# Fitting an antibody to a DUF3800 domain protein

A surface that mixes charged and oily side chains poses a chemical problem: a binder must cover the nonpolar patches without burying charges that lack a partner. Here that surface is a pair of helices and their adjoining loops on a DUF3800 domain-containing protein from Actinomycetota.

Target sequence: MKRLPFTDAFVDESIRGQRYLMACVLVRAHELPTLRSELAELPGPKSSRVHFNAELDGRRAQLLQNFASWPIESFVVMCRRRHGVTEFEARARCLGHIVSALQGRSVERLVIESRQDDLDDERTIRRHRRPEPRLVFEHRRGADEPLLWIADGVAWAAGAGPRWSEHLGDRLAGIVEA

Starting antibody Fv: VH: QVQLQESGPGLVAPSQSLSITCTVSGFSLTEYRVNWVRQPPGKGLEWLGMILGFGNTGYNSALKSRLSISKDNSKSQVFLKMNSLHTDDTARYYCARLHKRRLDYWGQGTTVTVSS VL: DIVLTQSPASLSASVGETVTITCRASGNLYGSLAWYQQKQGKSPQLLVYYADNLADGVPSRFSGSGSGTQYSLKINSLQPDDFGSYYCQHGDWGTITFGGGTKLEIK

This is the structural model for those sequences.
């Protein structure tokens, strides 16, 4: 029996000077409850989430190695901001690429961390999304959806360089330019 | 309601292996970690290891070479195996559920005596 | 590896007294410390988690405190049922450690 297909995607960004990166983490629906339970063990007593910018390097390495032991897949889309490309335009290019990739794999649901630009994300998604295969999307607060913490870590590691992203092993399929 | 119950051999000879089963109810082994803890007579608690939701494990570093923890999610069972037993391994063995960095439910424990 | 040192190792007290048990850590726990009570012949039971939160059903005469490397469990107005052993515990990523225990005996 082949493994079940990936059905859910979780997305977060990292901004590194002129590089705008968006990480996409793919999960099988039946594995969501276990992943959420394991992720809920990670924050400290005074914290409601994991955020890689706030972590020490030893902790970051351990977190990435944990993600690498889980049944996930990820990829990163990067846009270099040159020739007057705005942050909004860079995000729209990355997100458009992600929508096309997700529909190409028949992923059913896309989850993005909620921000002030949620309406801009909606416009970008509607512009790129084909009618079939169906892809629904939603925005969630980072503290309310632990799966977004994996995307945060993958985006951070990709932006930080190969020394960091190699901790993800086979779980990071690659970094592509939009 | 959450319950855990250990079942073990009682008496085991030195140099042999110990196998204990923890049977759980009221929760899923894919959503909670289960830990093994032992207590020698008259002594304190010693953590042995845990098994996580996806089946990966963590072990007490001093005992790691002798320990193996596994589970069967469909049977709601967690298994402890310890090789190369010594008389110092005589203890009451517990399984306990981890929730947010604390062991909130414990089994009643099972006593294992290692004696020739 | 984090090491937890409890003191005292044993303590005698009378019903009605107030006692304090301490747990000292070899490194910062960031408040991730739990306390357990073990009555003679019984399994351990959770009393306190995250340093100062009482578990469900635990009487308010128990209280936890501390931060960093120093933590305490206080038991006000001891009752006969409070005698037994007490353990502190720290949990981190994938590992757990216990203190050596404190035996609380009736005087």
């Amino acid at each position: 029996m082949k493994r079940l297909p990936f059905t859910d995607a979780f997305v977060d960004e990292s901004i590194r000077g002129q590089r705008y990166l968006m990480a996409c983490v793919l999960v099988r629906a039946h594995e969501l409850p276990t992943l959420r339970s394991e992720l809920a063990e990670l924050p400290g007593p005074k914290s409601s989430r994991v955020h890689f910018n706030a972590e020490l390097d030893g902790r970051r390495a351990q977190l990435l190695q944990n993600f690498a032991s889980w049944p996930i897949e990820s990829f990163v889309v990067m846009c270099r901001r040159r020739h007057g490309v705005t942050e909004f335009e860079a995000r729209a290019r990355c997100l458009g690429h992600i929508v096309s990739a997700l529909q190409g794999r028949s992923v059913e649901r896309l989850v993005i961390e909620s921000r002030q630009d949620d309406l801009d994300d909606e416009r970008t998604i509607r512009r790129h999304r084909r009618p079939e295969p169906r892809l629904v999307f939603e925005h969630r607060r980072g503290a309310d959806e632990p799966l977004l913490w994996i995307a945060d870590g993958v985006a951070w590691a990709a932006g930080a360089g190969p020394r960091w992203s190699e901790h993800l092993g086979d779980r990071l399929a690659g970094i592509v330019e939009a | 309601q959450v319950q855990l119950q250990e079942s073990g051999p009682g008496l085991v000879a030195p140099s042999q292996s110990l196998s204990i089963t923890c049977t759980v109810s009221g929760f899923s082994l894919t959503e909670y970690r289960v830990n093994w803890v032992r207590q020698p007579p008259g002594k304190g608690l010693e953590w042995l290891g845990m098994i996580l939701g996806f089946g990966n494990t963590g072990y007490n570093s001093a005992l790691k070479s002798r320990l193996s923890i596994s589970k069967d999610n469909s049977k709601s069972q967690v298994f402890l195996k310890m090789n190369s037993l010594h008389t110092d391994d005589t203890a009451r063995y517990y399984c306990a559920r981890l929730h947010k960095r604390r062991l909130d439910y414990w089994g009643q424990g099972t006593t294992v005596t290692v004696s020739s | 590896d984090i090491v937890l040192t409890q003191s005292p190792a044993s303590l005698s007290a009378s019903v009605g007294e107030t006692v304090t048990i301490t747990c000292r850590a070899s490194g910062n726990l960031y408040g991730s410390l739990a306390w357990y009570q073990q009555k003679q012949g019984k399994s351990p039971q959770l009393l306190v988690y995250y340093a100062d939160n009482l578990a469900d059903g635990v009487p308010s005469r128990f209280s936890g405190s501390g931060s960093g490397t120093q933590y305490s469990l206080k038991i006000n107005s001891l009752q006969p049922d409070d005698f037994g052993s007490y353990y502190c515990q720290h949990g981190d990523w994938g590992t757990i450690t216990f203190g050596g225990g404190t035996k609380l005996e009736i005087k």

All structures are computer models, and every effect on binding is predicted from them, not measured. Residues are numbered sequentially along each chain. H: and L: mark the antibody's heavy and light chains, and unprefixed residues belong to the target.

Initially, H:Phe54 lies against Glu31, Thr34, Leu35, Trp70 and Pro71, and H:Arg33 forms a salt bridge with Glu38. The light chain meets Pro45, Leu42 and Asn66.

Step 1. Predicted affinity after mutating H:threonine 30 to leucine, H:asparagine 56 to aspartate and L:aspartate 92 to tryptophan: sharply reduced. Originally, H:Thr30 makes a backbone hydrogen bond with Thr34, H:Asn56 grazes Ser69, and L:Asp92 has no lasting contact. The variant cannot be placed reliably, so contacts offer no explanation.

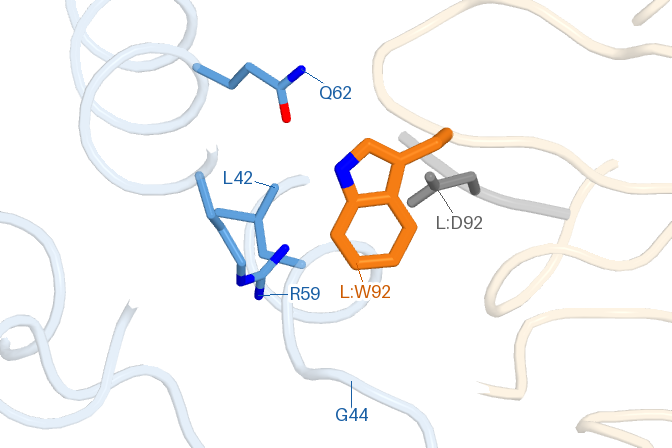
L:aspartate 92 to tryptophan near Leu42, Arg59 and Gln62, with the old side chain gray, the new one orange and target residues blue. These views use one predicted model apiece and draw its polar contacts as dashes; the description keeps to bonds found in a majority of the models.

Step 2. Against the best design so far, mutating H:phenylalanine 54 to tyrosine, H:leucine 98 to serine and L:tyrosine 50 to histidine is predicted to leave binding about the same. H:Tyr54 keeps the ring's neighbors and hydrogen bonds to Glu31, while L:His50 still covers Pro45. H:Ser98 gives up a faint touch on Glu41, and H:Arg101 loses its backbone hydrogen bond there. Gains and losses may cancel, and the starting design stays.

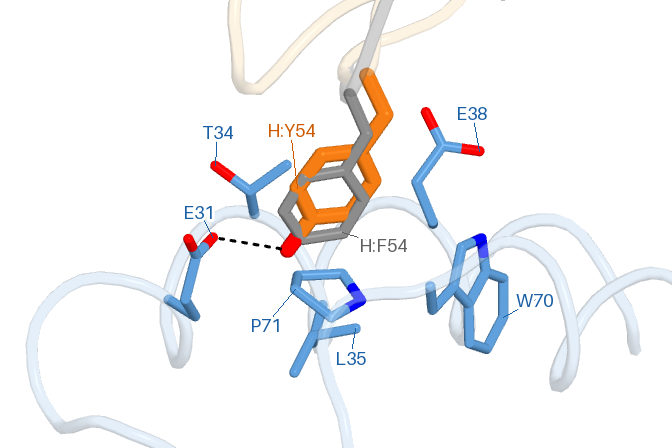
H:phenylalanine 54 to tyrosine among Glu31, Leu35, Trp70 and Pro71.

Step 3. Should the binder carry H:glutamate 31 to phenylalanine, H:phenylalanine 54 to histidine and H:lysine 100 to aspartate, its predicted affinity will fall steeply. No dependable complex emerges. H:Glu31 only skims Pro33 and Ser37, so the other mutations are likelier suspects: histidine brings polarity to the Leu35 patch, and aspartate brings negative charge to where H:Lys100 bonds with Glu41 through the backbone.

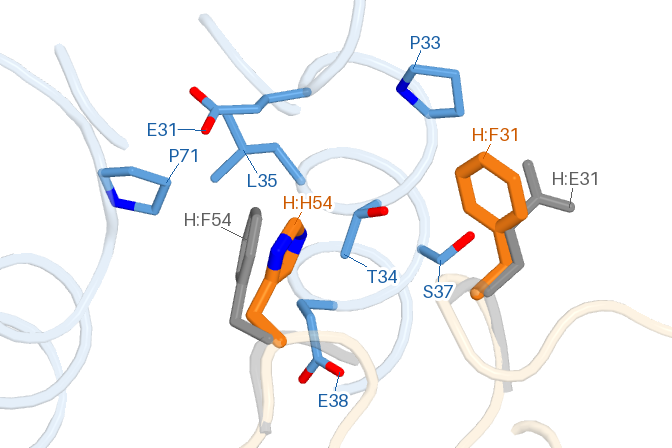
H:phenylalanine 54 to histidine and H:glutamate 31 to phenylalanine, laid onto the earlier pose near Pro33, Leu35 and Pro71.

Step 4. Computed affinity after H:threonine 30 to valine, H:leucine 52 to tyrosine and L:serine 32 to tyrosine: much lower. The binding position becomes uncertain. H:Leu52 and L:Ser32 already rest on Glu38 and Pro45 respectively, so bulky rings may crowd them. Valine's effect beside Thr34 cannot be separated out.

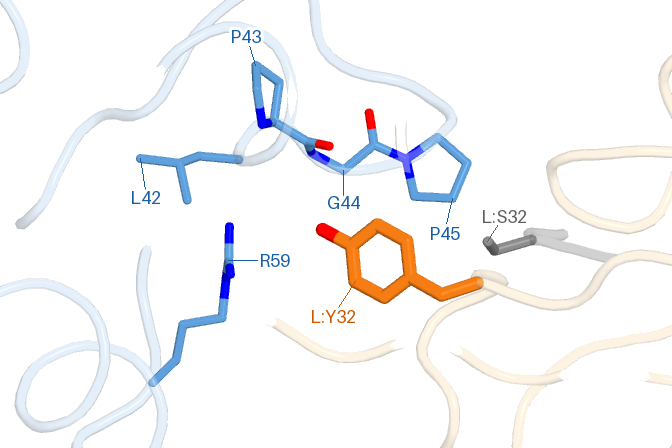
L:serine 32 to tyrosine beside Pro43, Gly44 and Pro45.

Step 5. With H:asparagine 56 to aspartate and H:histidine 99 to arginine, the binder is predicted to hold about as well as before. Old and new residues alike only brush Ser69 and Glu41, respectively, which may be why the new charges matter little. H:Glu31 settles against Pro33, but the starting design remains in place.

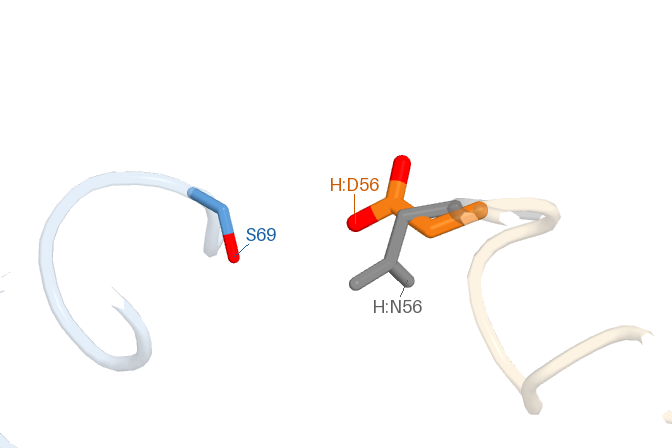
H:asparagine 56 to aspartate near Ser69.

Step 6. If the binder takes H:arginine 33 to serine, H:arginine 101 to leucine and L:serine 32 to asparagine, its expected affinity drops sharply. The model finds no convincing placement. Serine cannot keep the Glu38 salt bridge, leucine cannot replace side-chain hydrogen bonds to the Leu42 and Pro43 backbone, and asparagine adds bulk at Pro45. Any of these could contribute.

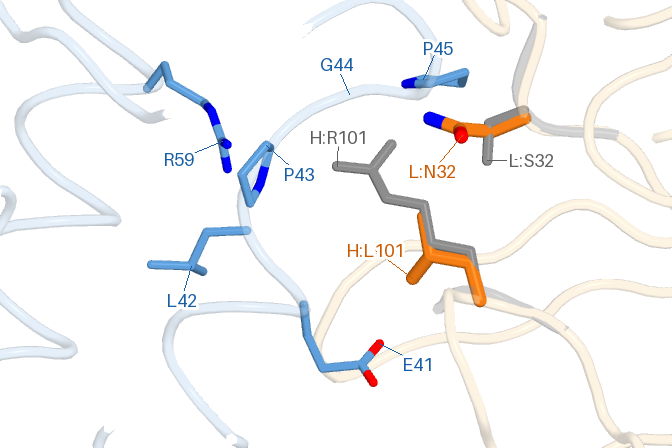
H:arginine 101 to leucine and L:serine 32 to asparagine, laid onto the earlier pose near Glu41, Pro45 and Arg59.

Step 7. Modelled affinity after H:leucine 52 to arginine, H:phenylalanine 54 to serine and L:tyrosine 50 to histidine: greatly reduced. Again the complex is unresolved. Histidine at Pro45 was tolerated in step 2, so suspicion falls on removing the ring from Leu35 and Trp70, or on fitting a long arginine beside Glu38.

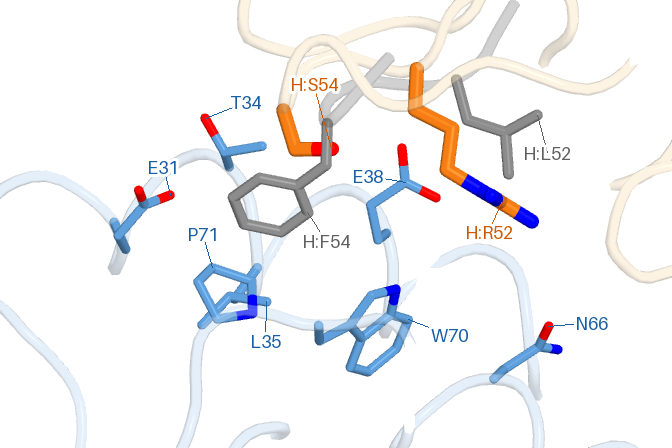
H:phenylalanine 54 to serine and H:leucine 52 to arginine near Leu35, Glu38 and Trp70.

Step 8. Mutating H:histidine 99 to arginine, L:tyrosine 30 to aspartate and L:aspartate 92 to tryptophan is predicted to make a better binder. The first two positions stay marginal, at Glu41 and Pro45. L:Trp92 now lies against Arg59, which the aspartate never held, and H:Arg101 adds a hydrogen bond to the Glu41 backbone. Aromatic rings pair well with arginine, a plausible source of the gain, although this tryptophan was also present in step 1. All three mutations carry forward.

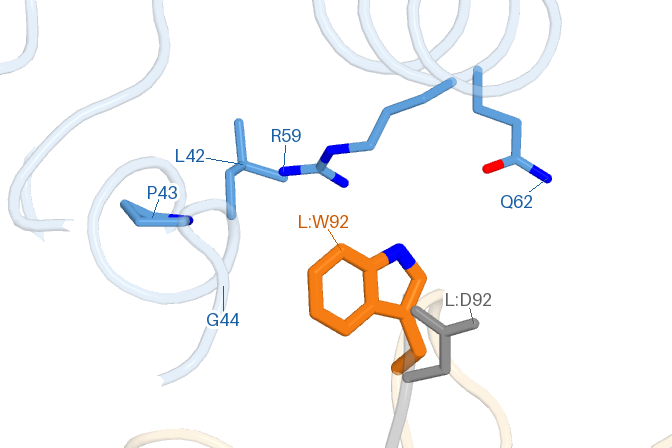
L:aspartate 92 to tryptophan near Leu42, Arg59 and Gln62.

Step 9. Should the binder also carry L:glycine 31 to aspartate and L:tryptophan 93 to threonine, its predicted affinity will rise. Where glycine hardly reached Pro45, L:Asp31 presses against it and forms a salt bridge with Lys46. L:Thr93 surrenders most of the tryptophan's broad contact, including a hydrogen bond to Gln62. However, L:Trp92 gains Gln62, Leu63 and a hydrogen bond to the Leu42 backbone, suggesting that it uses the vacated space. H:Leu52 loosens from Glu38, and H:Arg101 loses its recently added bond. Both mutations are kept.

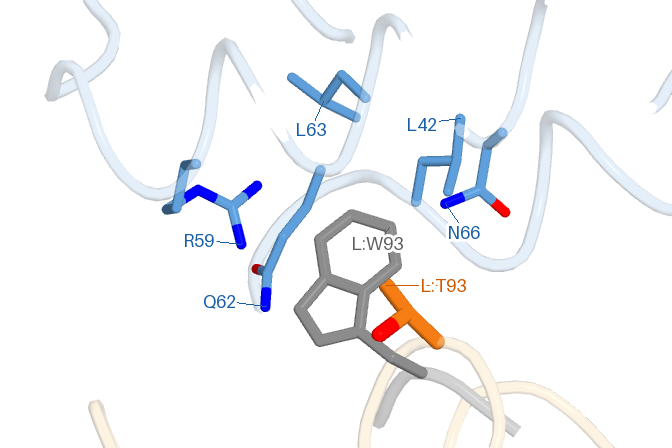
L:tryptophan 93 to threonine beside Leu42, Gln62 and Asn66.

Step 10. Predicted affinity after H:threonine 30 to leucine, H:glycine 53 to leucine and H:arginine 101 to leucine: improved. H:Leu30 loses the backbone bond to Thr34, but H:Leu53 fills space along Thr34, Ser37 and Glu38 while retaining its own backbone bond. H:Leu101 trades hydrogen bonds for contact with Pro45 and removes a positive charge near Arg59. H:Arg33 gains a hydrogen bond to Asn66, while L:Trp92 releases Leu42 and Leu63. Closer fit and less repulsion probably outweigh the losses, and all three are kept. Two appeared in steps 1 and 6, so a poor combination need not condemn each member.

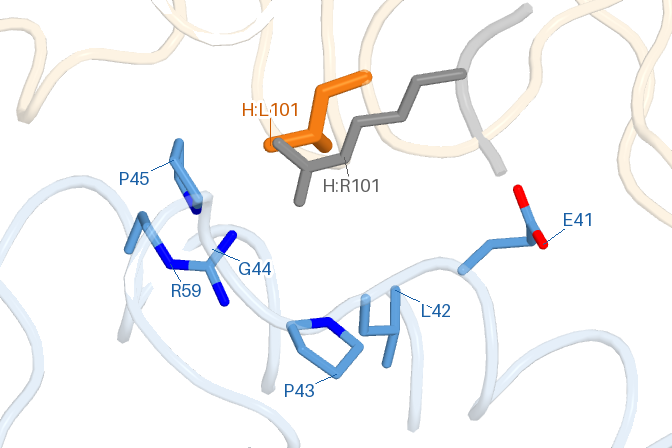
H:arginine 101 to leucine near Pro43, Pro45 and Arg59.

Step 11. Against the best design so far, H:leucine 30 to isoleucine, H:tyrosine 32 to aspartate and L:aspartate 31 to leucine are predicted to give a much poorer binder. H:Ile30 remains peripheral, but H:Asp32 loses the tyrosine's contact with Glu41, perhaps through charge repulsion. L:Leu31 still meets Pro45 and Lys46, without the salt bridge. The H:Arg33 bond to Asn66 also goes. Nonpolar contact apparently cannot offset these losses.

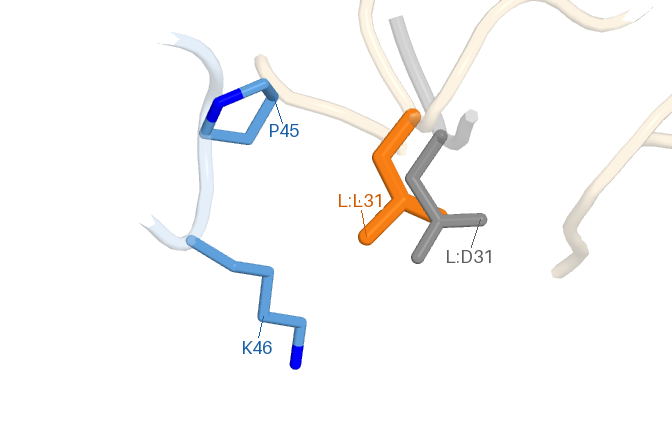
L:aspartate 31 to leucine beside Pro45 and Lys46.

Step 12. Given H:arginine 33 to asparagine, H:leucine 53 to asparagine and H:phenylalanine 54 to leucine, expected affinity holds roughly steady. Yet the modelled antibody moves. These residues leave the Glu38 region: H:Asn33 bonds to the Ala173 backbone, H:Asn53 grazes Arg105, and H:Leu54 meets Leu26, Glu73 and Phe75. A similar outcome at another site does not show that the original site tolerates these mutations, and they are set aside.

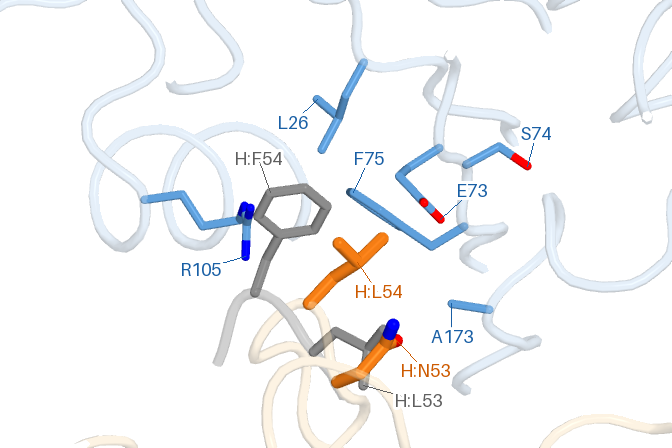
H:phenylalanine 54 to leucine and H:leucine 53 to asparagine near Leu26, Phe75, Arg105 and Ala173, with the old binder laid onto the new pose.

Step 13. Computed affinity after H:phenylalanine 54 to isoleucine, L:asparagine 28 to aspartate and L:tryptophan 92 to arginine: far lower. No trustworthy arrangement is found. Isoleucine may fit the Trp70 patch less well than a flat ring, aspartate puts charge against Leu56, and arginine could repel Arg59.

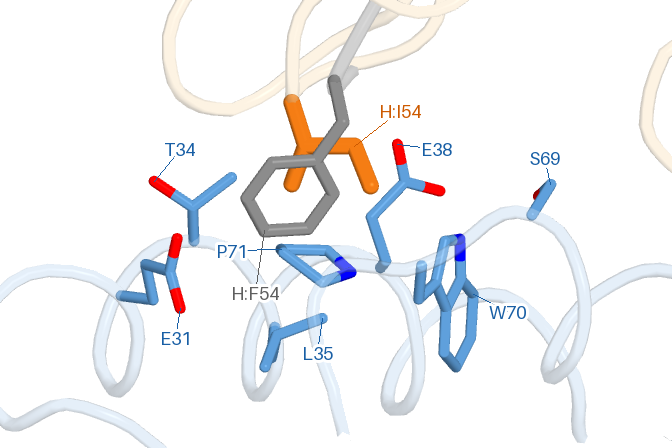
H:phenylalanine 54 to isoleucine among Leu35, Trp70 and Pro71.

Step 14. Mutating H:leucine 30 to glutamine, H:arginine 33 to alanine and H:leucine 52 to serine is predicted to weaken binding greatly. H:Gln30 and H:Ser52 replace residues already making only light contact. H:Ala33, however, loses both the Glu38 salt bridge and the Asn66 hydrogen bond, making it the likeliest cause. H:Tyr32 also slips off Glu41, and H:Phe54 off Glu31.

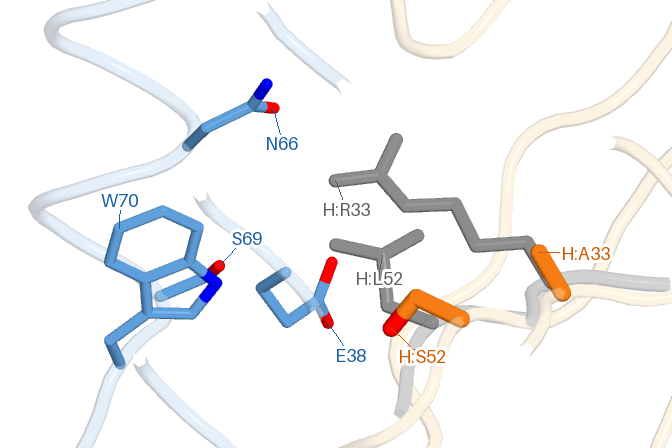
H:arginine 33 to alanine and H:leucine 52 to serine near Glu38, Asn66 and Trp70.

Step 15. Should the binder carry H:asparagine 56 to isoleucine and L:tryptophan 92 to tyrosine, its predicted affinity will plunge. Its position is too uncertain to read new contacts. Branched isoleucine may fit poorly at Ser69, or the smaller ring may fail to span Leu56, Gly58, Arg59 and Gln62.

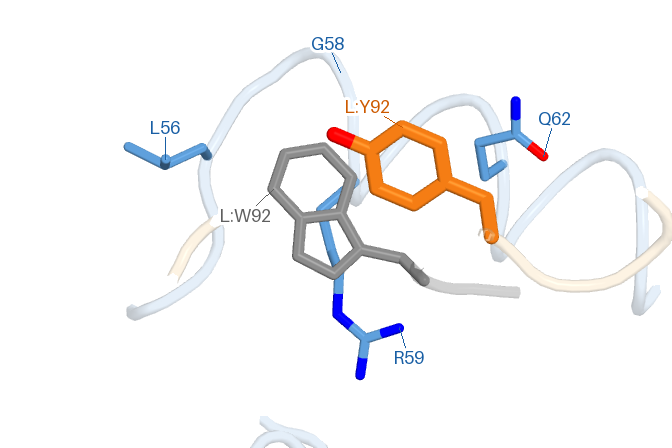
L:tryptophan 92 to tyrosine near Leu56, Gly58, Arg59 and Gln62.

The best design overall comes from step 10 and combines the mutations of steps 8, 9 and 10. It has a confidently modelled interface and is predicted to bind far better than the starting antibody.

Final sequence: VH: QVQLQESGPGLVAPSQSLSITCTVSGFSLLEYRVNWVRQPPGKGLEWLGMILLFGNTGYNSALKSRLSISKDNSKSQVFLKMNSLHTDDTARYYCARLRKLRLDYWGQGTTVTVSS VL: DIVLTQSPASLSASVGETVTITCRASGNLDDSLAWYQQKQGKSPQLLVYYADNLADGVPSRFSGSGSGTQYSLKINSLQPDDFGSYYCQHGWTGTITFGGGTKLEIK

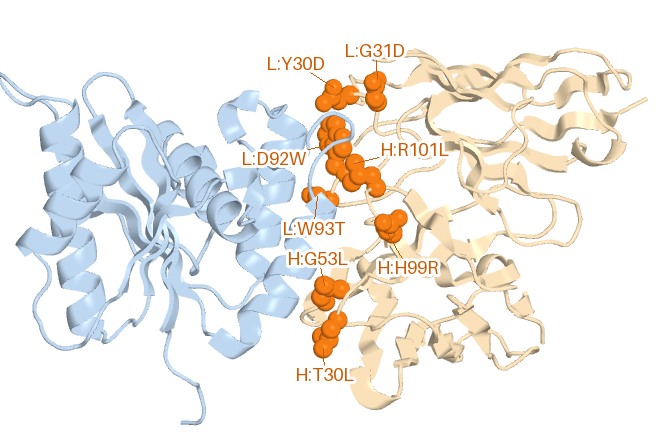
The final complex, with the target pale blue, the binder pale orange and side chains that differ from the start as orange spheres.

Although no mutation was tested alone, the predictions favor a consistent chemistry. On the heavy chain, this means phenylalanine or tyrosine at H:54 over Leu35, Trp70 and Pro71, and arginine at H:33 for Glu38 and Asn66. H:Leu53 fills space along the helix, H:Tyr32 covers Glu41, and uncharged H:Leu101 meets Pro45.

On the light chain, they favor L:Trp92 against Arg59 beside a compact L:Thr93, which in the final model hydrogen bonds to Gln62 and Asn66. Aspartates at L:30 and L:31 both end up paired with Lys46.

They argue against removing the H:54 ring, shortening H:Arg33, replacing L:Trp92 or L:Asp31, adding bulk at H:52 or L:32, and placing like charges near Glu41 or Arg59.